# Exploring a minibinder's interface with Alba

Let's begin with the surface this binder covered: a mostly helical, methionine-rich patch on Alba, a DNA/RNA-binding protein from Candidatus Lokiarchaeota. The binder was a helical miniprotein of 63 residues.

Target sequence: MSNDDNSKVYIGKKRPMSYVMSAMINLNEGKPVKLLARGRAISRAVDVGEILRNNFAKGATYGEIKISTEEVENKDGSMSNVSAIELEVIPPE

Starting binder: SNSMSIEELIEELIYLMDKLERVQDEKRRNGEEGSDDSEEEERRLIRQISEAFQELFRAMAQQ

Modelled complex:
């Protein structure tokens, strides 16, 4: 069956190392992984990427980096704009 | 051999990762106090996590 999941890791409120584990599964298979984050989670996504490059997937590089504004619905039904990032980590050769 | 199962390896990784983050948080809080011991422990934990990843991926490849 085809590989339709593009190895995306959605960065939320968990500690960075939990996302490192998810990313490592794909990087170990030689597959790029995309770290997806909004707002405050953006800093955490960068932390995850740096932990991977420096400690567990040494030699990995950043591929495509997309930065955008996304509209999200608040709990009260109103809308807010938040910054978003898509950070691609390419496994070491 | 009596190697750990995939589930056991994942649990070990979670435990080691939590421990590493606690060491890193403690270093940030304390500044320079105990810096040499904290640096050595941090390096040991990173090595243990790296080894556990290798064991996990080896076990997954055998499925």
């Amino acid at each position: 069956m085809s590989n339709d999941d593009n190895s995306k890791v959605y960065i939320g409120k968990k500690r960075p190392m939990s996302y490192v584990m998810s990313a490592m599964i794909n990087l170990n298979e030689g597959k790029p992984v995309k770290l997806l984050a909004r707002g405050r989670a953006i800093s955490r996504a960068v932390d995850v990427g740096e932990i991977l490059r420096n400690n567990f997937a040494k030699g990995a590089t950043y591929g495509e980096i997309k930065i955008s504004t996304e509209e999200v619905e608040n709990k009260d039904g109103s809308m807010s704009n938040v910054s978003a990032i898509e950070l691609e980590v390419i496994p070491p050769e | 051999s009596n190697s750990m199962s995939i589930e056991e390896l994942i649990e070990e990784l979670i435990y080691l990762m939590d421990k590493l983050e606690r060491v890193q948080d403690e270093k940030r809080r304390n500044g320079e106090e105990g810096s040499d011991d904290s640096e050595e422990e941090e390096r040991r934990l990173i090595r243990q996590i790296s080894e556990a990843f290798q064991e996990l991926f080896r076990a997954m490849a055998q499925q």

Every verdict on binding came from a predicted interface, so structures and outcomes alike were computed, not measured. Each variant was made from the best binder so far, which we'll call the reference, and compared with it.

## 1. F57V

On the binder's second helix, F57 rested against target M24, I25 and N28. Put simply, F57V made the binder stick far less tightly in the prediction. No reliable pose emerged, perhaps because valine was too short to cover that patch.

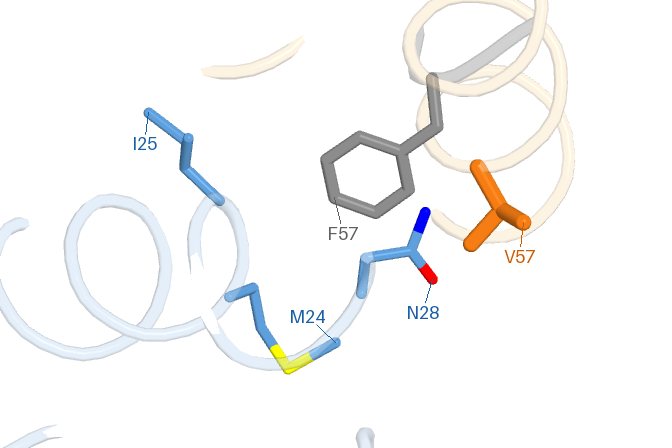
F57V beside target M24, I25 and N28, with the old side chain gray, the new one orange and target residues blue. Here and below, any dashes link polar atoms that lie close in one sampled model; some don't hold up in repeat predictions, and the text doesn't count them.

## 2. F53D

One turn away, binder F53 lay against target M21, M24 and F56. Applied to the reference, F53D strongly disfavored predicted binding. The binder's placement became uncertain; burying a charge among greasy side chains was probably costly.

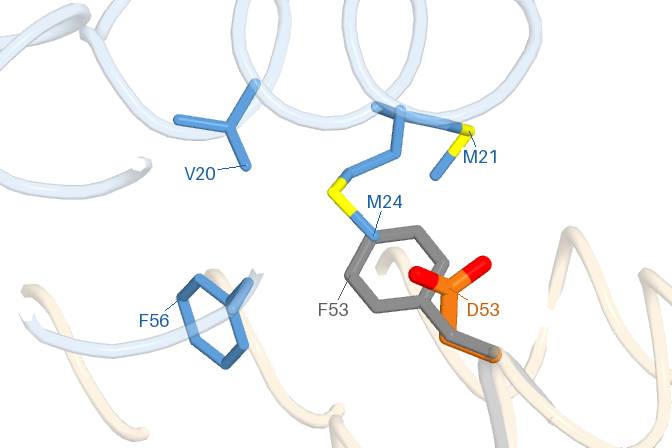
F53D, overlaid on the earlier pose, with target V20, M21, M24 and F56.

## 3. I10Y

On the first helix, binder I10 only grazed target M21. For I10Y, the computed affinity held steady, so isoleucine stayed. Tyrosine made fuller contact with that methionine, to no evident benefit.

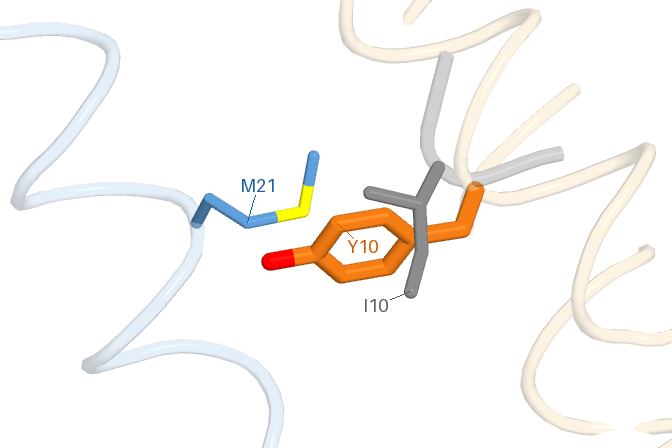
I10Y beside target M21.

## 4. M17W

The binder's M17 nestled against the target's M17 and M21. M17W was predicted to bind far less tightly than the reference. No dependable pose formed, suggesting too little room for tryptophan.

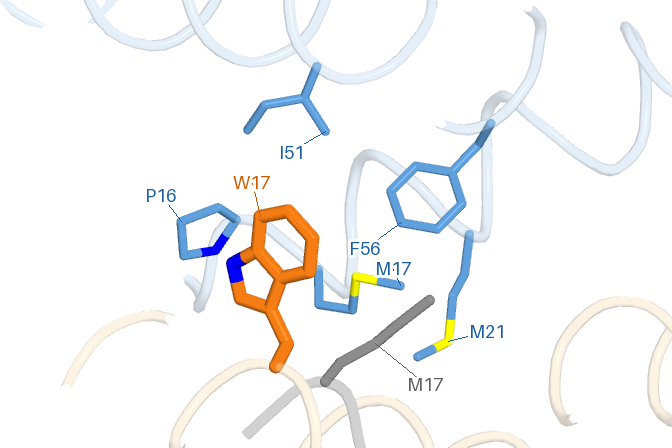
M17W among target P16, M17, M21, I51 and F56.

## 5. L20P

Binder L20 leaned on target M17. Once L20P was introduced, the modelled interaction weakened sharply. The pose was unresolved, plausibly because proline, lacking a backbone amide hydrogen, disrupted the first helix.

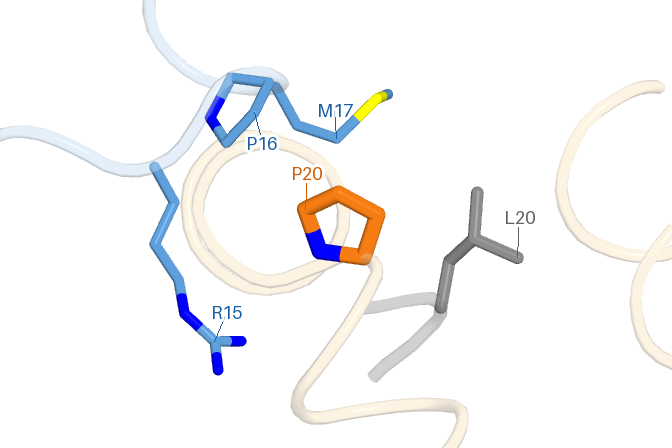
L20P, overlaid on the earlier pose, with target R15, P16 and M17.

## 6. I49M

Binder I49, on the second helix, contacted target F56. Predicted affinity following I49M turned out lower, with no trustworthy pose. Flexible methionine may have supported that ring less well than branched isoleucine.

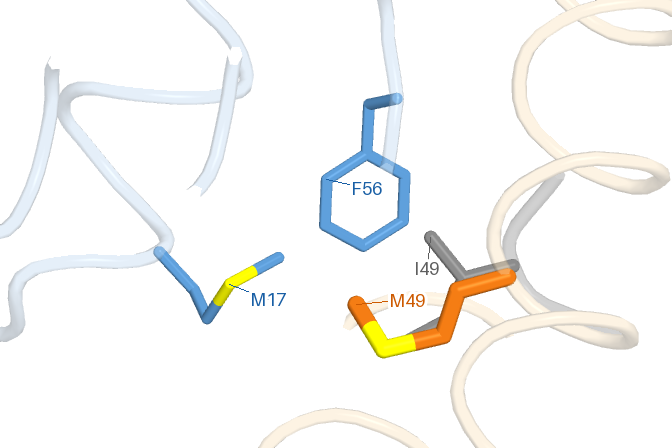
I49M beside target M17 and F56.

## 7. F53S

Here serine replaced the binder ring that met target M21, M24 and F56. Simply put, F53S made the predicted grip much looser. The binder found no convincing placement. Since serine is uncharged, losing the ring probably mattered in itself.

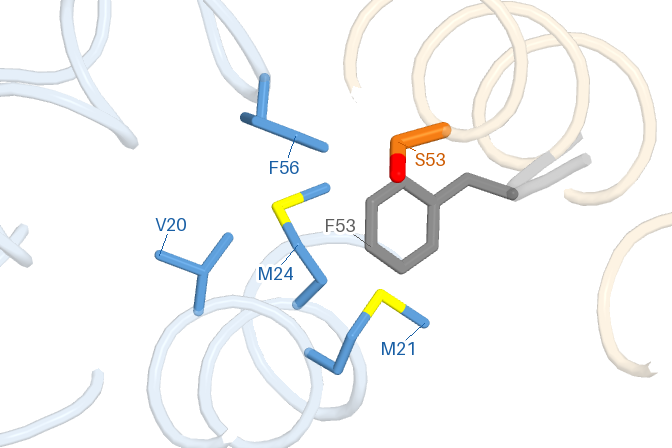
F53S with target V20, M21, M24 and F56.

## 8. E21P and F53L

Binder E21 lay against target R15 and M17, forming a salt bridge with the first and a hydrogen bond to the second's backbone. Binder F53 occupied its hydrophobic patch. Together, E21P and F53L heavily disfavored modelled binding and left the pose uncertain. A distorted helix, the missing ring or both could have been responsible.

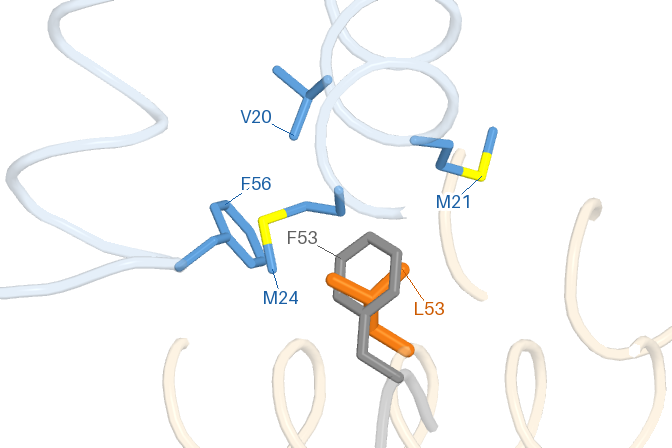
F53L with target V20, M21, M24 and F56.

## 9. M17G and N30L

Binder M17 touched target M17 and M21, while binder N30 had no lasting contact. For M17G with N30L, predicted affinity improved, and this variant became the reference.

Glycine just brushed target M17, and leucine made no steady contact. Elsewhere, binder I14 now reached target M21, binder D18 met target R15, and binder E21 met target P16. Removing bulk may have let the first helix settle differently, though neither substitution was tested alone.

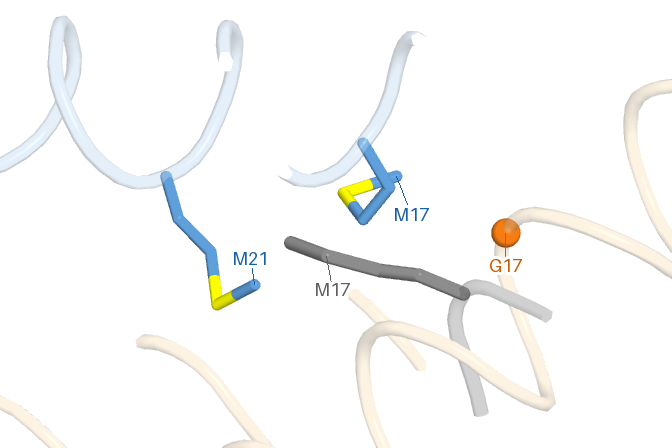
M17G beside target M17 and M21.

## 10. F57V

In the new reference, binder F57 still covered target M24, I25 and N28. Taken alone, F57V was again expected to bind far less tightly, and gave no reliable pose. The apparent need for a large side chain had survived the changes on the other helix.

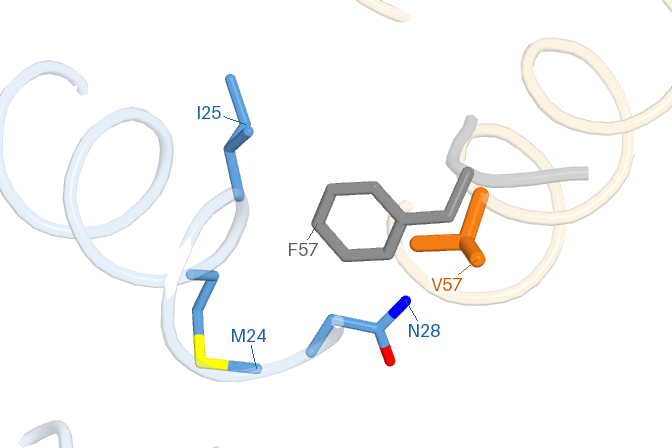
F57V with target M24, I25 and N28.

## 11. F53R

Binder F53 now touched target M17, V20, M21, M24 and F56. With F53R introduced, the computed interaction weakened greatly, and no clear placement remained. Arginine offered length, but its charged tip presumably suited this oily surface poorly.

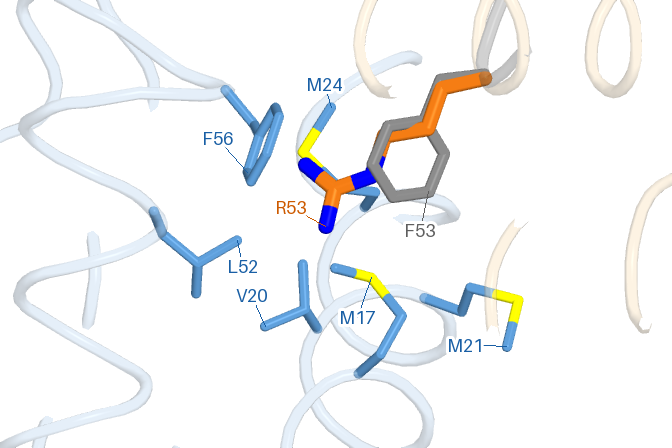
F53R, overlaid on the earlier pose, with target M17, V20, M21, M24 and F56.

## 12. S50A

Binder S50 skimmed target N55 and F56. Modelled affinity after S50A came out lower. Alanine settled against target F56, while binder E21 lost target P16. A small shift of the binder may have offset the local gain.

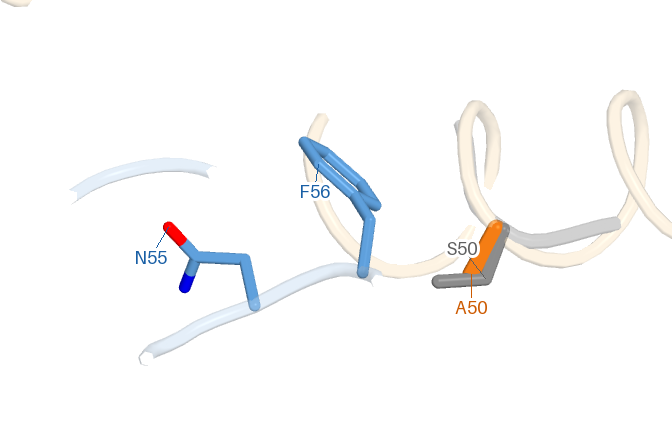
S50A beside target N55 and F56.

## 13. E21D

By this point, binder E21 rested on target P16. In short, E21D made the binder stick far more tightly in the prediction, and it was carried forward.

Aspartate met target R15 and M17 and hydrogen-bonded to that methionine's backbone, while binder L20 gained target M17 and F56. In exchange, binder I10 lost target M21, and binder D18 lost its packing and salt bridge with target R15. The same charge on a side chain one carbon shorter probably allowed a snugger fit.

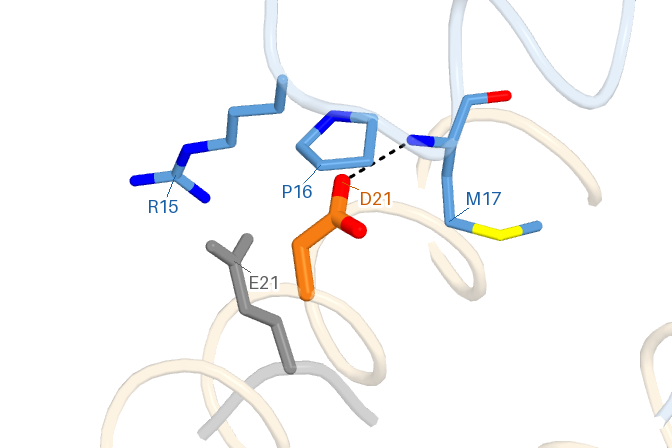
E21D with target R15, P16 and M17.

## 14. D21H and Q24R

Binder D21 held that backbone hydrogen bond, and binder Q24 grazed target I51. Applied to the reference, D21H with Q24R strongly disfavored predicted binding.

Histidine lay on target P16 without the hydrogen bond, and arginine scarcely reached target I51. Binder L20 lost both its partners, although binder D18 regained its salt bridge and binder F53 picked up target V20. Losing aspartate was a plausible cause, but the substitutions were not separated.

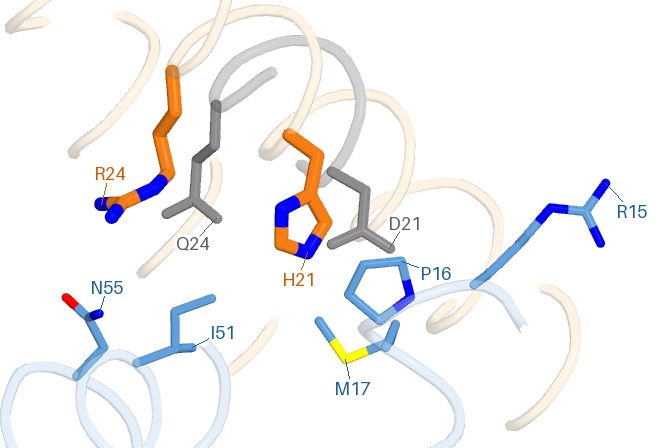
D21H and Q24R with target R15, P16, M17, I51 and N55.

## 15. R28E

Binder R28 made only glancing contact with target D47. For R28E, computed affinity stayed about level, and arginine was retained. Glutamate put two negative charges close together, apparently at little cost on this edge of the interface.

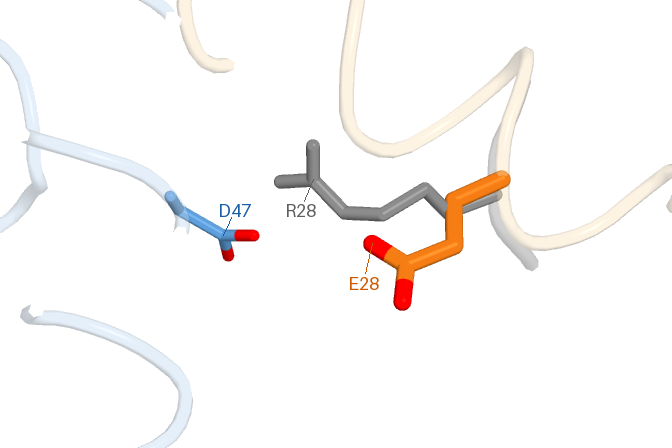
R28E beside target D47.

## 16. S50D and F57Q

Binder S50 brushed target N55 and F56, while binder F57 covered target M24, I25 and N28. The S50D and F57Q variant was predicted to bind much less tightly than the reference, with no dependable pose. Losing the ring could explain this, though the new charge may have contributed.

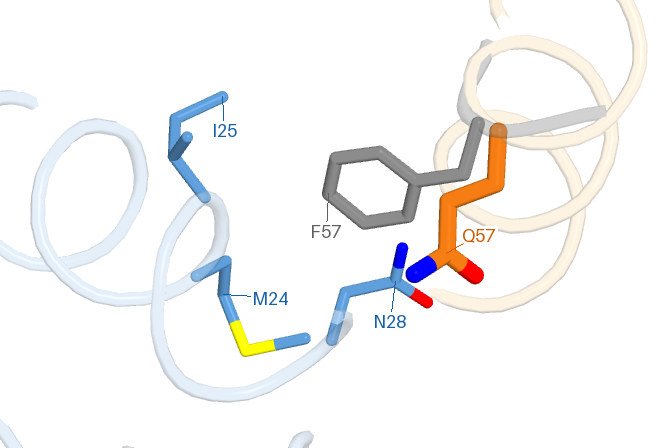
F57Q, overlaid on the earlier pose, with target M24, I25 and N28.

## 17. L13V and R22I

Binder L13 pressed on target M21, and binder R22 sat near the similarly positive target R15. Once L13V and R22I were introduced, the modelled interaction weakened sharply.

Valine kept the methionine contact, and isoleucine had no steady partner. Binder L20 and D21 both lost target M17, hydrogen bond included, with D21 moving onto target P16. Binder I10 and D18 regained target M21 and R15, respectively. The first helix seemed to have shifted, and either substitution could have moved it.

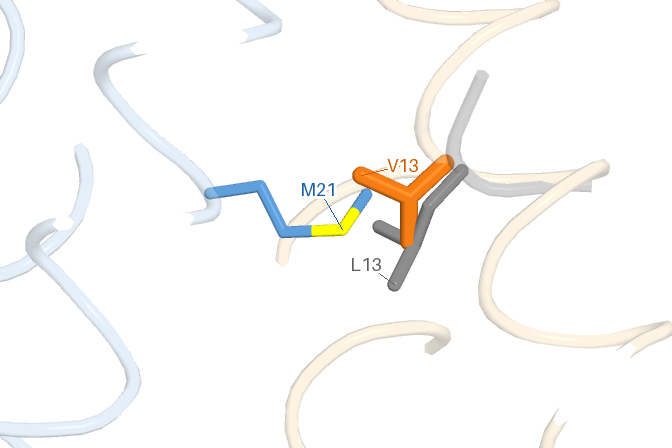
L13V beside target M21.

## 18. R22D

The reference still had binder R22 close to target R15. Predicted affinity following R22D turned out higher, and this variant became the reference. Aspartate formed a salt bridge with target R15, most likely turning repulsion into attraction, which neutral isoleucine could not have done.

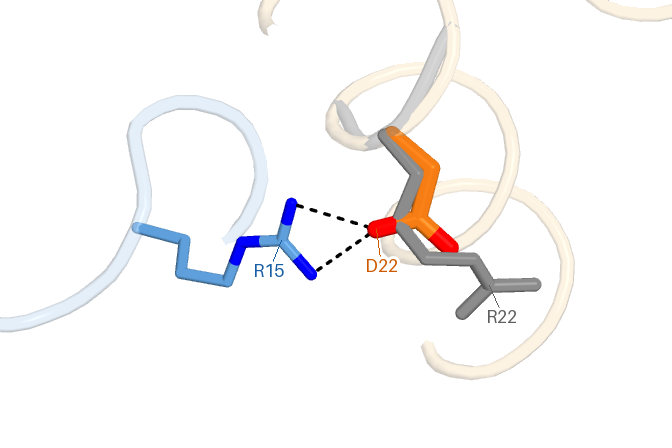
R22D beside target R15.

## 19. R28F

In this reference, binder R28 formed a salt bridge with target D47. Put simply, R28F loosened predicted binding, so arginine stayed. Phenylalanine found no lasting contact. Losing the bridge probably mattered, whereas the earlier, neutral R28E had no bridge to break.

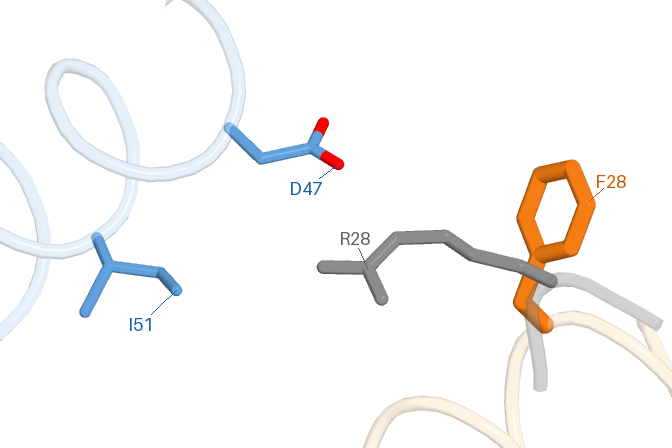
R28F with target D47 and I51.

## What the predictions favored

The best design overall was variant 18, carrying M17G, E21D, R22D and N30L. It had a confidently modelled interface and far better predicted binding than the starting binder.

Final binder: SNSMSIEELIEELIYLGDKLDDVQDEKRRLGEEGSDDSEEEERRLIRQISEAFQELFRAMAQQ

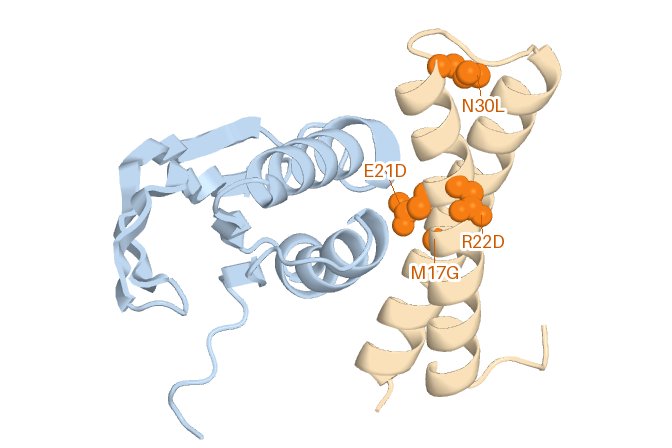
The final complex, with the target pale blue, the binder pale orange and side chains that differ from the start as orange spheres.

So what did Alba want from a binder? The predictions favored a hydrophobic center, with phenylalanine at binder position 53 against target M21, M24 and F56, and another at 57 against target M24, I25 and N28. Aliphatic side chains surrounded them: binder L13 and I14 on target M21, binder L20 and I49 on target M17 and F56, and binder I46 on target N55 and F56.

Around that center, they favored well-placed charges. Aspartate at binder position 21 reached the backbone of target M17 and gave the largest predicted gain. Binder D22 and D25 paired with target R15, and binder R28 with target D47. Serine was preferred to alanine at binder position 50, and glycine appeared to suit position 17, though it was only tested alongside N30L.

The things to avoid in the binder, by these predictions, were small or polar replacements for either phenylalanine, tryptophan at 17, methionine at 49, proline within the first helix, and a positive charge facing target R15.